# Design review: a two-helix minibinder against a bacterial protein-tyrosine-phosphatase

This site poses a mixed chemical problem. Its center is a nonpolar surface of leucines, alanines and glycines, built mostly from helices, and it asks for close, greasy contact. Around it lie charged residues, both arginine and glutamate, and stretches of backbone that can still take a hydrogen bond. A binder has to cover the first without neglecting the second. The target is a protein-tyrosine-phosphatase from Thermomonosporaceae, and the binder is a 64-residue minibinder that meets it with two helices. No laboratory measurements inform this review: the structures and the binding outcomes are all computed.

Target sequence: MGDEFRIVIVCTANICRSPMAEAMIRQALRAYGPGAASITVESAGVYGHEGSPIAPGSAAALNALGIEDDGHRGRRLTPAIVGAADLVLTMEEGHRDAILAGSPEARDKTFALREFARLAGGEAPPADAGVAARARALVAAAGRRRTVLPWAGVDDVPDPYGGPDEGYHACAALLLGEVGTLLRPLLTPRS

Starting binder sequence: MSRSRRYRSRRYRAVLRTFKALIELYKRAIDYFSKKGDFDRAENLKESRKNSVEFFEDLLEFLR

Backbone model:
Amino acid sequence: MGDEFRIVIVCTANICRSPMAEAMIRQALRAYGPGAASITVESAGVYGHEGSPIAPGSAAALNALGIEDDGHRGRRLTPAIVGAADLVLTMEEGHRDAILAGSPEARDKTFALREFARLAGGEAPPADAGVAARARALVAAAGRRRTVLPWAGVDDVPDPYGGPDEGYHACAALLLGEVGTLLRPLLTPRS
Amino acid sequence: MSRSRRYRSRRYRAVLRTFKALIELYKRAIDYFSKKGDFDRAENLKESRKNSVEFFEDLLEFLR
């Protein structure tokens, strides 16, 4: 029986960072092809601006990368969205903590993006499993590693809002790097 | 000619374009923060670039 695996990317307003990460993941899944069809990605904001288009600086950074935002419209994160997700990835530790304050049952599926990339990036889930099963294995492994691997660093993706183009470029590059790290064990098994 | 081969060829070229553009974004961002003396951010971006290269090389090989 096949499963859907739903990823939700979360930032504050859902106009700068999380729309970029969403677009990046979606593009990578499309490039991988039909084998990734069971994985979906969406985004929301803790204080999401309903209906707002992606911020111009983020749109420009995605355009430079040749990545489409698919007509993004901002939305507010709700407990229903969290409950329906199989993996919640936040731009900041503070977003993760806010989600867990309202939805403590989501603890085992909610991570800062950089946290998840760090914890899951070295995993080798079964190469012969379907991609949704591989994703679930990565979430479980990241959850176990989080409980036993101390971390003193900061897993925040800096907010480029209100800053120069170079800040949006840096944010986009960092995000694509983190996305690549987390997707590599999922889409391109280690040889 | 196989439809699957043409589809992968178009995806391969699109991914390659994104990879080349990403390397340029890294260069610009690393140069920017290096010139501002924010060497920690510049070094973080260099490490991020290494991870991106590994992913894109794997994805391009898959699509070949």

In the starting model, binder helix 1 lays Leu22, Leu25 and Ala21 on target Leu65, with Leu22 also reaching target Ala173 and Leu176. Binder helix 2 places Phe55 against target Gly180, Leu183 and Arg184, while binder Glu54 and Asp58 form salt bridges with target Arg184. Each variant below is built from the running best, which changes only when a variant is predicted to bind better.

1. Our calculations indicate that Phe55 to Glu with Asp58 to Gln, both on binder helix 2, disfavors complex formation with the target. Phe55 starts out packed on target Gly180, Leu183 and Arg184, and Asp58 pairs with Arg184 and touches Thr188. In the variant, Glu55 forms a salt bridge with target Arg190 instead, Gln58 has no lasting contact, and the binder sits differently on the target. A likely reason is that a charged side chain cannot replace the nonpolar contact of Phe55, though the two mutations are not separated here. The starting design remains the running best.

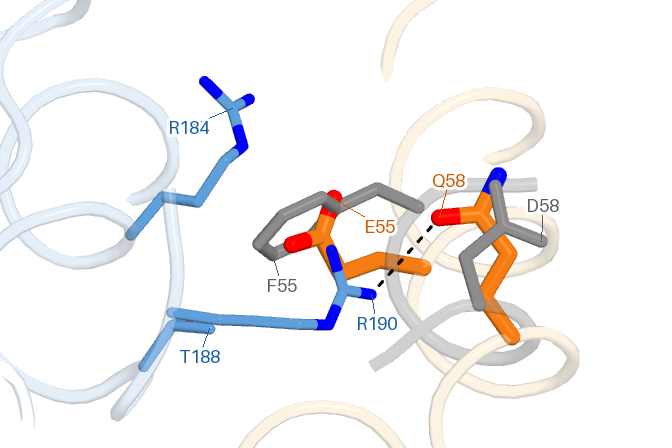
Phe55 to Glu and Asp58 to Gln, with the old side chains in gray, the new ones in orange and target residues Arg184, Thr188 and Arg190 in blue. The close-ups each come from a single predicted structure, whose polar contacts are dashed; the text counts only contacts that most of the models share.

2. The modelled complex between the target and the Ser52 to Tyr variant binds far less tightly than the running best. Ser52, on binder helix 2, makes only light contact with target Leu176 and Gly177. The model cannot place the Tyr52 ring with any certainty, so its contacts say little. The probable problem is size, a large ring where a very small side chain sat. The mutation is dropped.

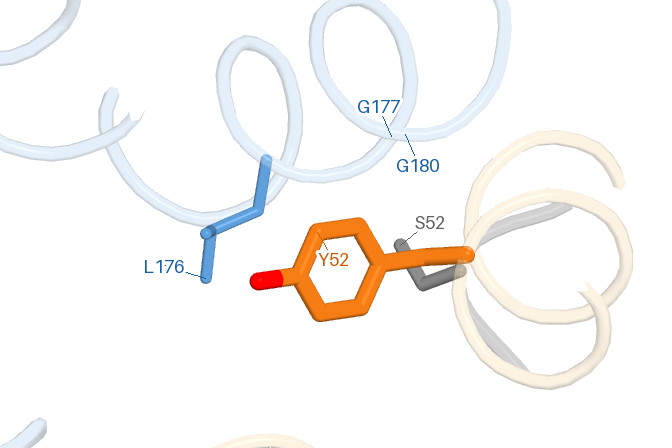
Ser52 to Tyr beside target residues Leu176, Gly177 and Gly180.

3. It is through Thr18 to Ile and Arg64 to Gln that the binder is modified, and its predicted affinity for the target holds steady. Thr18, on helix 1, hydrogen-bonds to the backbone of target Leu65 and packs on Leu65 and Ile67. Ile18 cannot make that hydrogen bond and only grazes target Gln27, Leu65 and Leu176. Residue 64, at the binder's C-terminal end, has no lasting contact before or after. Greater nonpolar character at position 18 may offset the lost bond, but the contacts do not prove it. Neither mutation is kept.

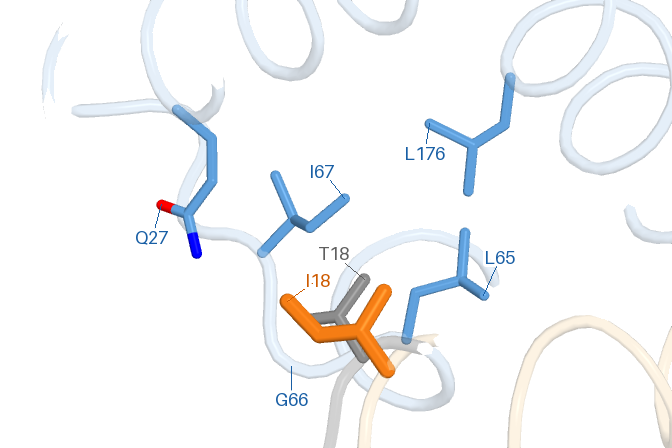
Thr18 to Ile near target residues Gln27, Leu65, Gly66, Ile67 and Leu176.

4. Leu22 to Asp is predicted to be unfavorable for binding. Leu22 sits mid-helix 1 and packs on target Leu65, Ala173 and Leu176; Asp22 keeps only Leu176. Binder Tyr26 gains a hydrogen bond to the backbone of target Gly177, and binder Leu25 and Ser48 gain packing, yet the result is still worse. This fits the poor match between a negative charge and a nonpolar patch. Leu22 stays.

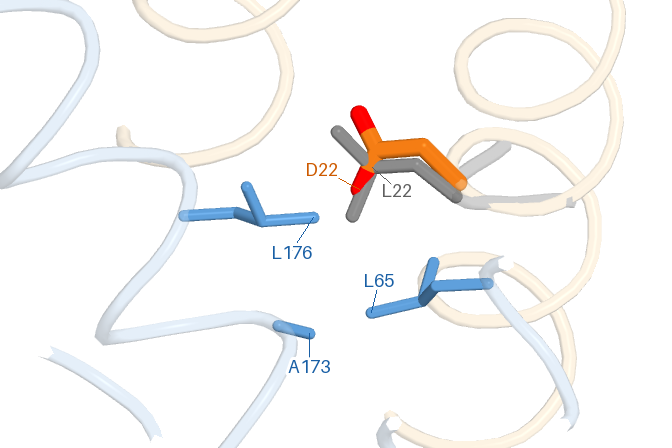
Leu22 to Asp facing target residues Leu65, Ala173 and Leu176.

5. Our calculations indicate that Ser48 to Tyr strongly disfavors complex formation with the target. Ser48, on binder helix 2, lightly touches target Ala173, Leu174 and Gly177. Tyr48 gains a hydrogen bond to target Arg114 and packs on Leu174, while binder Asp58 loses its packing on Thr188. The new contacts look useful and do not explain the large drop; the bulk of the ring is one possible cause. The running best keeps Ser48.

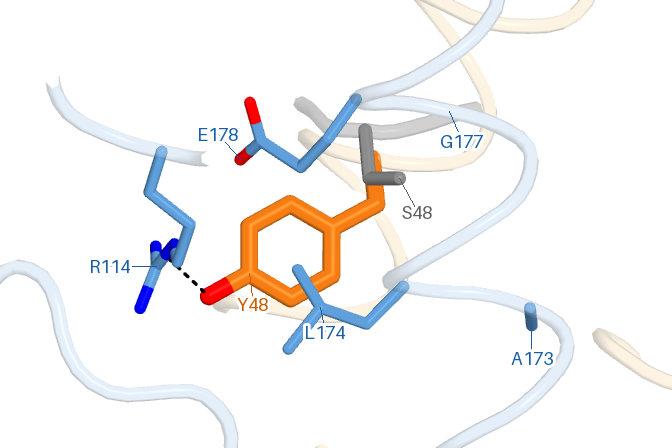
Ser48 to Tyr near target residues Arg114, Ala173, Leu174, Gly177 and Glu178.

6. The modelled complex between the target and the Ser52 to Leu variant binds less tightly than the running best. Leu52 packs on target Leu176 and Gly177, which Ser52 only brushes. In exchange, binder Leu22 lets go of target Ala173 and binder Phe56 lets go of Leu176. Leucine is nonpolar like its new neighbors, so size again seems the likelier difficulty, as with tyrosine here. The mutation is not carried forward.

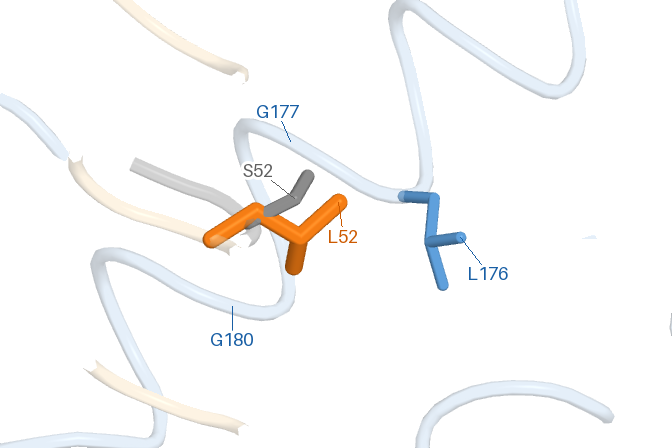
Ser52 to Leu against target residues Leu176, Gly177 and Gly180.

7. It is through Asp58 to Met that the binder is modified, and its predicted affinity for the target holds steady. Asp58, late in helix 2, has a salt bridge with target Arg184 and packs on Thr188. Met58 gives up the charge pairing but packs on both residues. That packing may make up for the lost salt bridge, which binder Glu54 also makes with the same arginine. Asp58 stays in the running best.

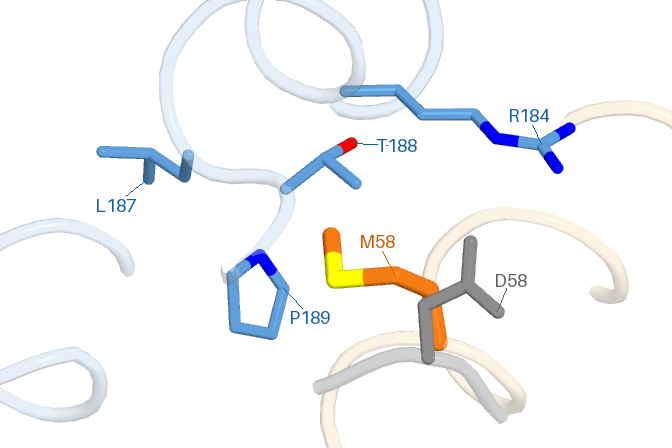
Asp58 to Met beside target residues Arg184, Leu187, Thr188 and Pro189.

8. Tyr26 to His with Asn51 to Ser is predicted to be neutral for binding. Tyr26, on helix 1, packs on target Ala173 and hydrogen-bonds to its backbone; His26 keeps the packing only. On helix 2, Asn51 lightly touches target Gly177 and Thr181, whereas Ser51 hydrogen-bonds to Thr181. Binder Ser48 and Ser52 also gain hydrogen bonds to the target backbone, at Ala173 and Gly177. These gains may balance the loss at position 26. Neither mutation is retained.

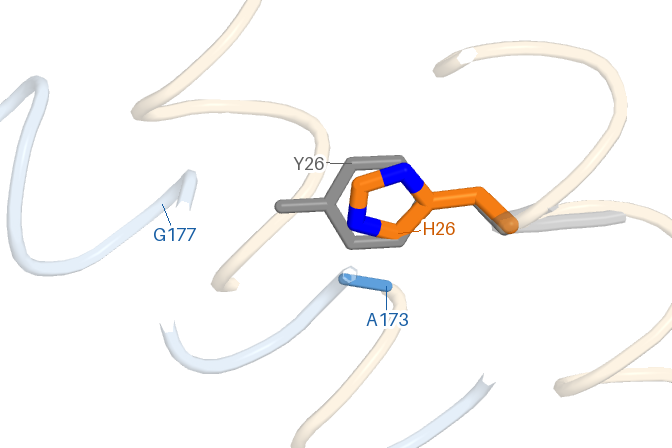
Tyr26 to His near target residues Ala173 and Gly177.

9. Our calculations indicate that Tyr32 to Lys with Asp58 to Tyr strongly disfavors complex formation with the target. Tyr32, toward the end of helix 1, packs on target Glu166, and Lys32 adds a salt bridge to that contact. Tyr58 loses the salt bridge with target Arg184 and packs on Thr188 and Pro189. Losing that salt bridge is an unlikely full explanation, since methionine at 58 is predicted to be neutral. The contacts leave the large drop unexplained, and the pair cannot be untangled. The running best is unchanged.

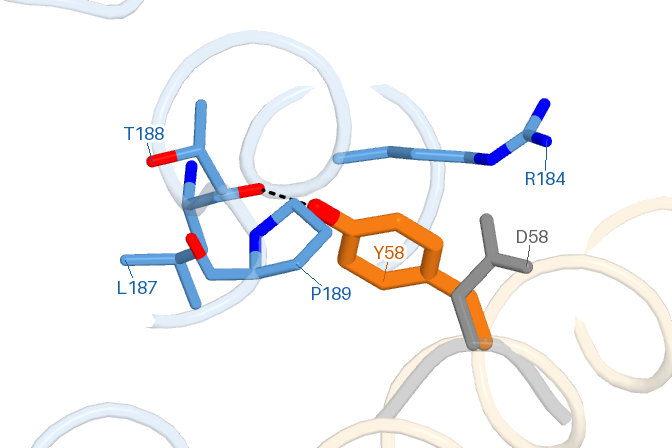
Asp58 to Tyr, with target residues Arg184, Leu187, Thr188 and Pro189 shown.

10. The modelled complex between the target and the Leu22 to Val, Phe55 to Glu variant binds far less tightly than the running best. Val22 has no lasting contact in place of Leu22's packing on target Leu65, Ala173 and Leu176. Glu55 forms a salt bridge with target Arg184 but loses the packing of Phe55. The binder shifts, and Arg11 and Thr18 lose their hydrogen bonds to the target backbone at Ala31 and Leu65. Loss of nonpolar contact on both helices is a reasonable explanation, with the shares unknown. Both mutations are dropped.

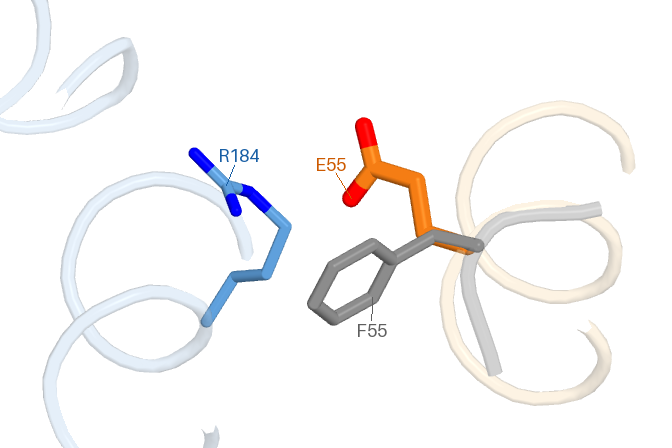
Phe55 to Glu near target residue Arg184.

11. It is through Arg11 to Gln that the binder is modified, and its predicted affinity for the target rises. Arg11, near the start of helix 1, hydrogen-bonds to the backbone of target Ala31 and Tyr32 and packs on Ala31. Gln11 keeps only the packing, while binder Tyr7 gains a hydrogen bond to the backbone of target Arg30. Removing a positive charge close to the target's own Arg30 may help. The running best now carries Gln11.

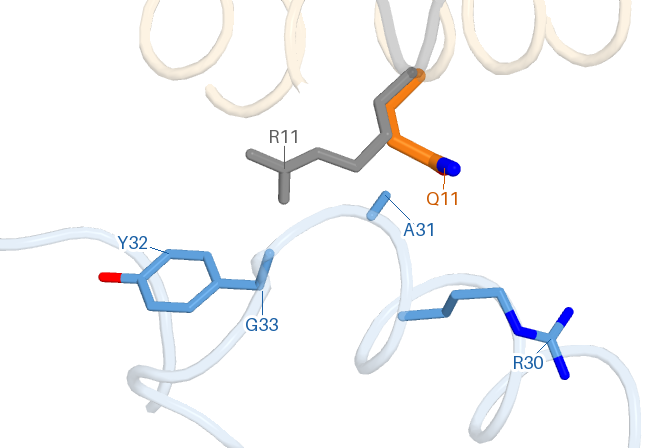
Arg11 to Gln by target residues Arg30, Ala31, Tyr32 and Gly33.

12. Tyr32 to Phe is predicted to be neutral for binding. Tyr32 packs on target Glu166; Phe32 does too, and adds Pro164. Binder Ser52 gains a hydrogen bond to the backbone of target Gly177, and binder Phe62 gains packing on Pro189. The aromatic ring is kept and only the hydroxyl goes, which suggests that the hydroxyl matters little here. Tyr32 remains.

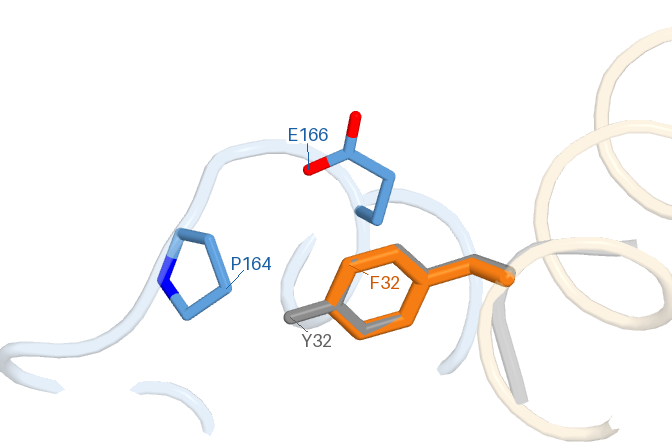
Tyr32 to Phe against target residues Pro164 and Glu166.

13. Our calculations indicate that Leu59 to Tyr is neutral toward complex formation with the target. Leu59, on helix 2, lightly touches target Ala31 and Tyr32, and Tyr59 lightly touches Thr188 instead. Binder Tyr7 moves its hydrogen bond from the backbone of target Arg30 to that of Ala31. Binder Phe33 loses its packing on Ala170, while Phe62 gains Thr188. With light contact both before and after, a small effect is unsurprising. Leu59 is kept.

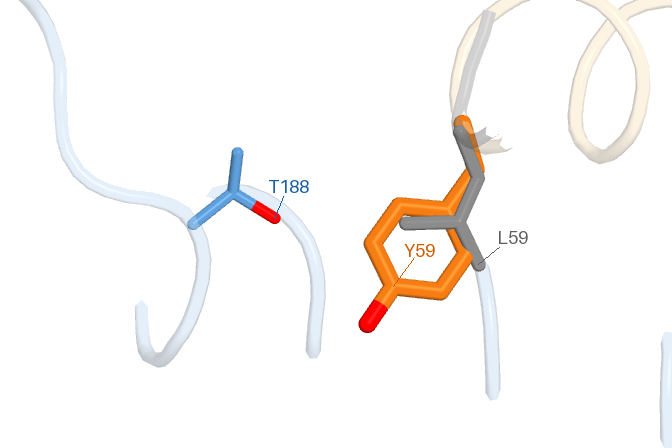
Leu59 to Tyr near target residue Thr188.

14. The modelled complex between the target and the Ala29 to Leu variant binds more tightly than the running best. Ala29, on helix 1, packs on target Ala170; Leu29 covers His169 as well. On helix 2, binder Asn51 gains a hydrogen bond to target Thr181, and Ser52 gains one to the backbone of Gly177. Binder Arg41 and Leu45 lose packing on Pro158 and Ala170. A larger nonpolar side chain probably covers this surface better. Leu29 joins Gln11 in the running best.

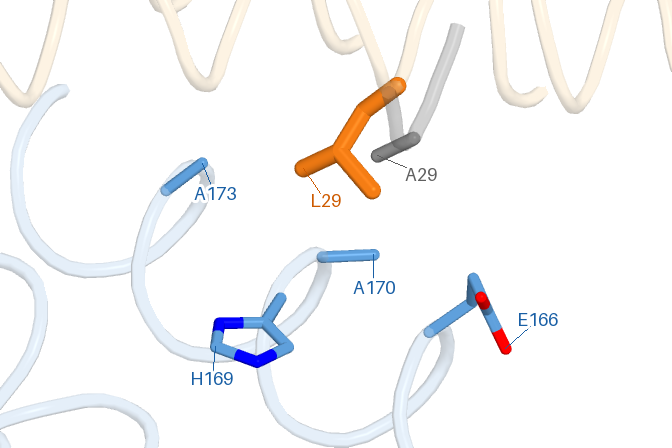
Ala29 to Leu facing target residues Glu166, His169, Ala170 and Ala173.

15. It is through Ser52 to Ala that the binder is modified, and its predicted affinity for the target holds steady. In the current running best, Ser52 hydrogen-bonds to the backbone of target Gly177. Ala52 loses that bond and packs on Leu176. Binder Thr18 gains a hydrogen bond to target Gln27, though Thr18 and Leu22 both lose packing on Leu65. Alanine is as small as serine, which fits the absence of a penalty. Ser52 stays.

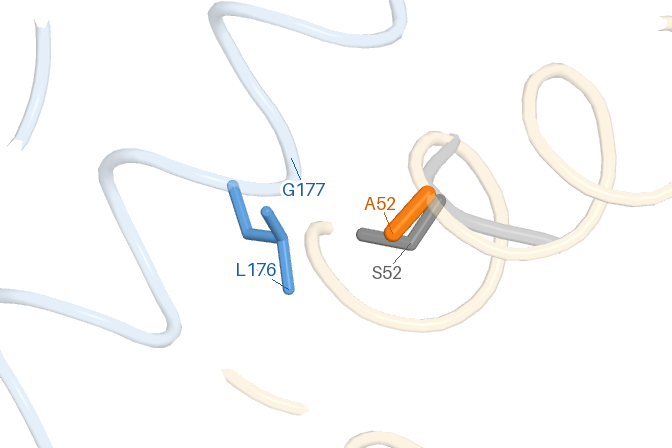
Ser52 to Ala beside target residues Leu176 and Gly177.

16. Leu22 to Tyr is predicted to be strongly unfavorable for binding. Leu22 now packs on target Leu65 and Leu176; Tyr22 touches both and adds Ala173. Binder Asn51 loses its packing on Gly177. More residues are touched, so the contacts do not account for the large drop, but a bulky ring may be hard to fit here. Leu22 is retained.

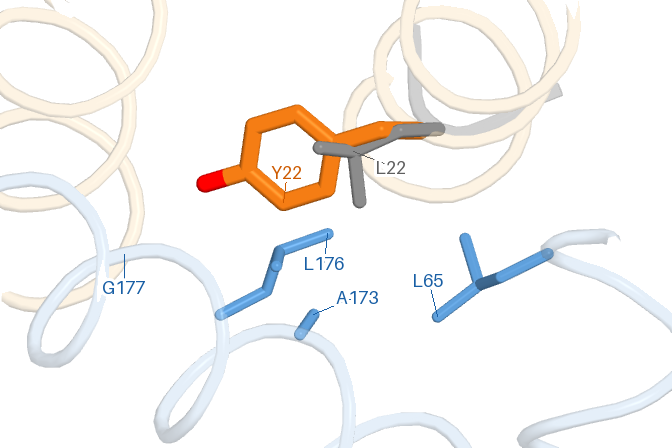
Leu22 to Tyr among target residues Leu65, Ala173, Leu176 and Gly177.

17. Our calculations indicate that Tyr26 to Phe disfavors complex formation with the target. Phe26 still packs on target Ala173 but, without the hydroxyl, loses the hydrogen bond to that residue's backbone. Histidine, which also loses this bond, is predicted to be neutral alongside Asn51 to Ser. A ring with some polar character may therefore be what suits the position. Tyr26 remains.

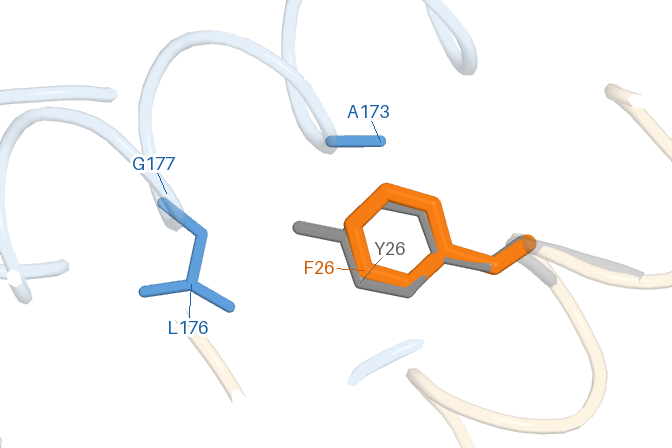
Tyr26 to Phe near target residues Ala173, Leu176 and Gly177.

18. The modelled complex between the target and the Leu22 to Met, Phe33 to Tyr variant binds more tightly than the running best. Both mutations are on helix 1. Met22 packs on target Leu176 but gives up Leu65, and Tyr33 keeps the packing of Phe33 on Ala170. Binder Thr18 gains a hydrogen bond to target Gln27, Ser52 packs on Leu176 and Leu59 packs on Ala31. Met22 is still nonpolar and free of a bulky ring, which may suit the site, but the gain cannot be divided between the two mutations. Both are carried forward.

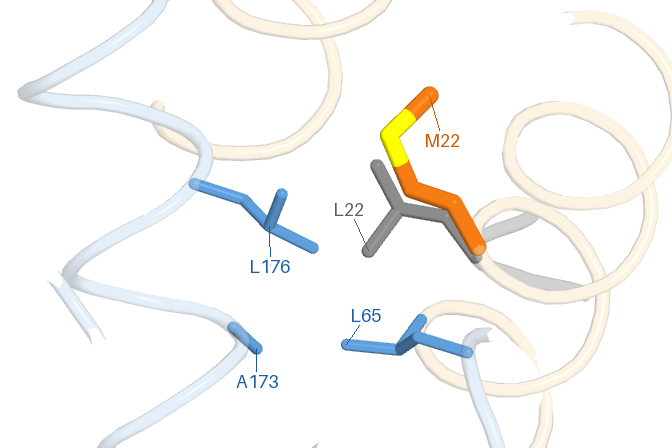
Leu22 to Met facing target residues Leu65, Ala173 and Leu176.

This last variant is the best design overall, and it is predicted to bind far better than the start. It differs by four mutations: Arg11 to Gln, Leu22 to Met, Ala29 to Leu and Phe33 to Tyr.

Final binder sequence: MSRSRRYRSRQYRAVLRTFKAMIELYKRLIDYYSKKGDFDRAENLKESRKNSVEFFEDLLEFLR

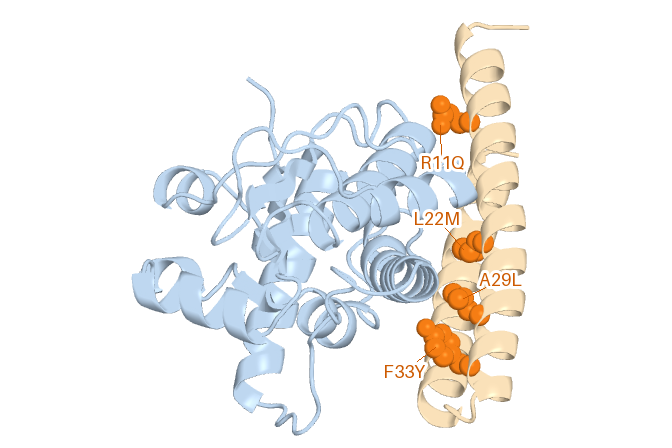
The whole final complex, with the target in pale blue, the binder in pale orange and the side chains that differ from the start as orange spheres.

What this target wants from a binder is, first, a nonpolar helix 1. At binder position 22, facing target Leu65 and Leu176, the predictions favor leucine or methionine; aspartate and tyrosine are unfavorable, and valine fares badly in a variant that also changes Phe55. At position 29, leucine is favored over alanine beside target His169 and Ala170. Position 33 accepts tyrosine, at least together with Met22.

The edges of helix 1 are more particular about polarity. At position 11, near target Arg30 and Ala31, neutral glutamine is favored over arginine. At position 26, tyrosine is favored over phenylalanine, and histidine is tolerated in the one pairing examined. Position 32, against target Glu166, takes tyrosine or phenylalanine equally well; lysine appears only in a poor double variant, so its own effect is open.

On helix 2, the predictions favor keeping Phe55 in its contact with target Gly180, Leu183 and Arg184. Both variants with glutamate there do worse, though each carries a second mutation. Position 52, beside target Leu176 and Gly177, should stay small: serine and alanine serve equally, while leucine and tyrosine cost affinity in the models. Tyrosine is also best avoided at position 48. Position 58 tolerates aspartate or methionine, so its salt bridge with target Arg184 appears dispensable while Glu54 is present. Positions 18 and 59 seem forgiving in the few changes examined. The broader caution is that added contacts are a poor guide by themselves: several variants here gain them and are still predicted to bind less tightly.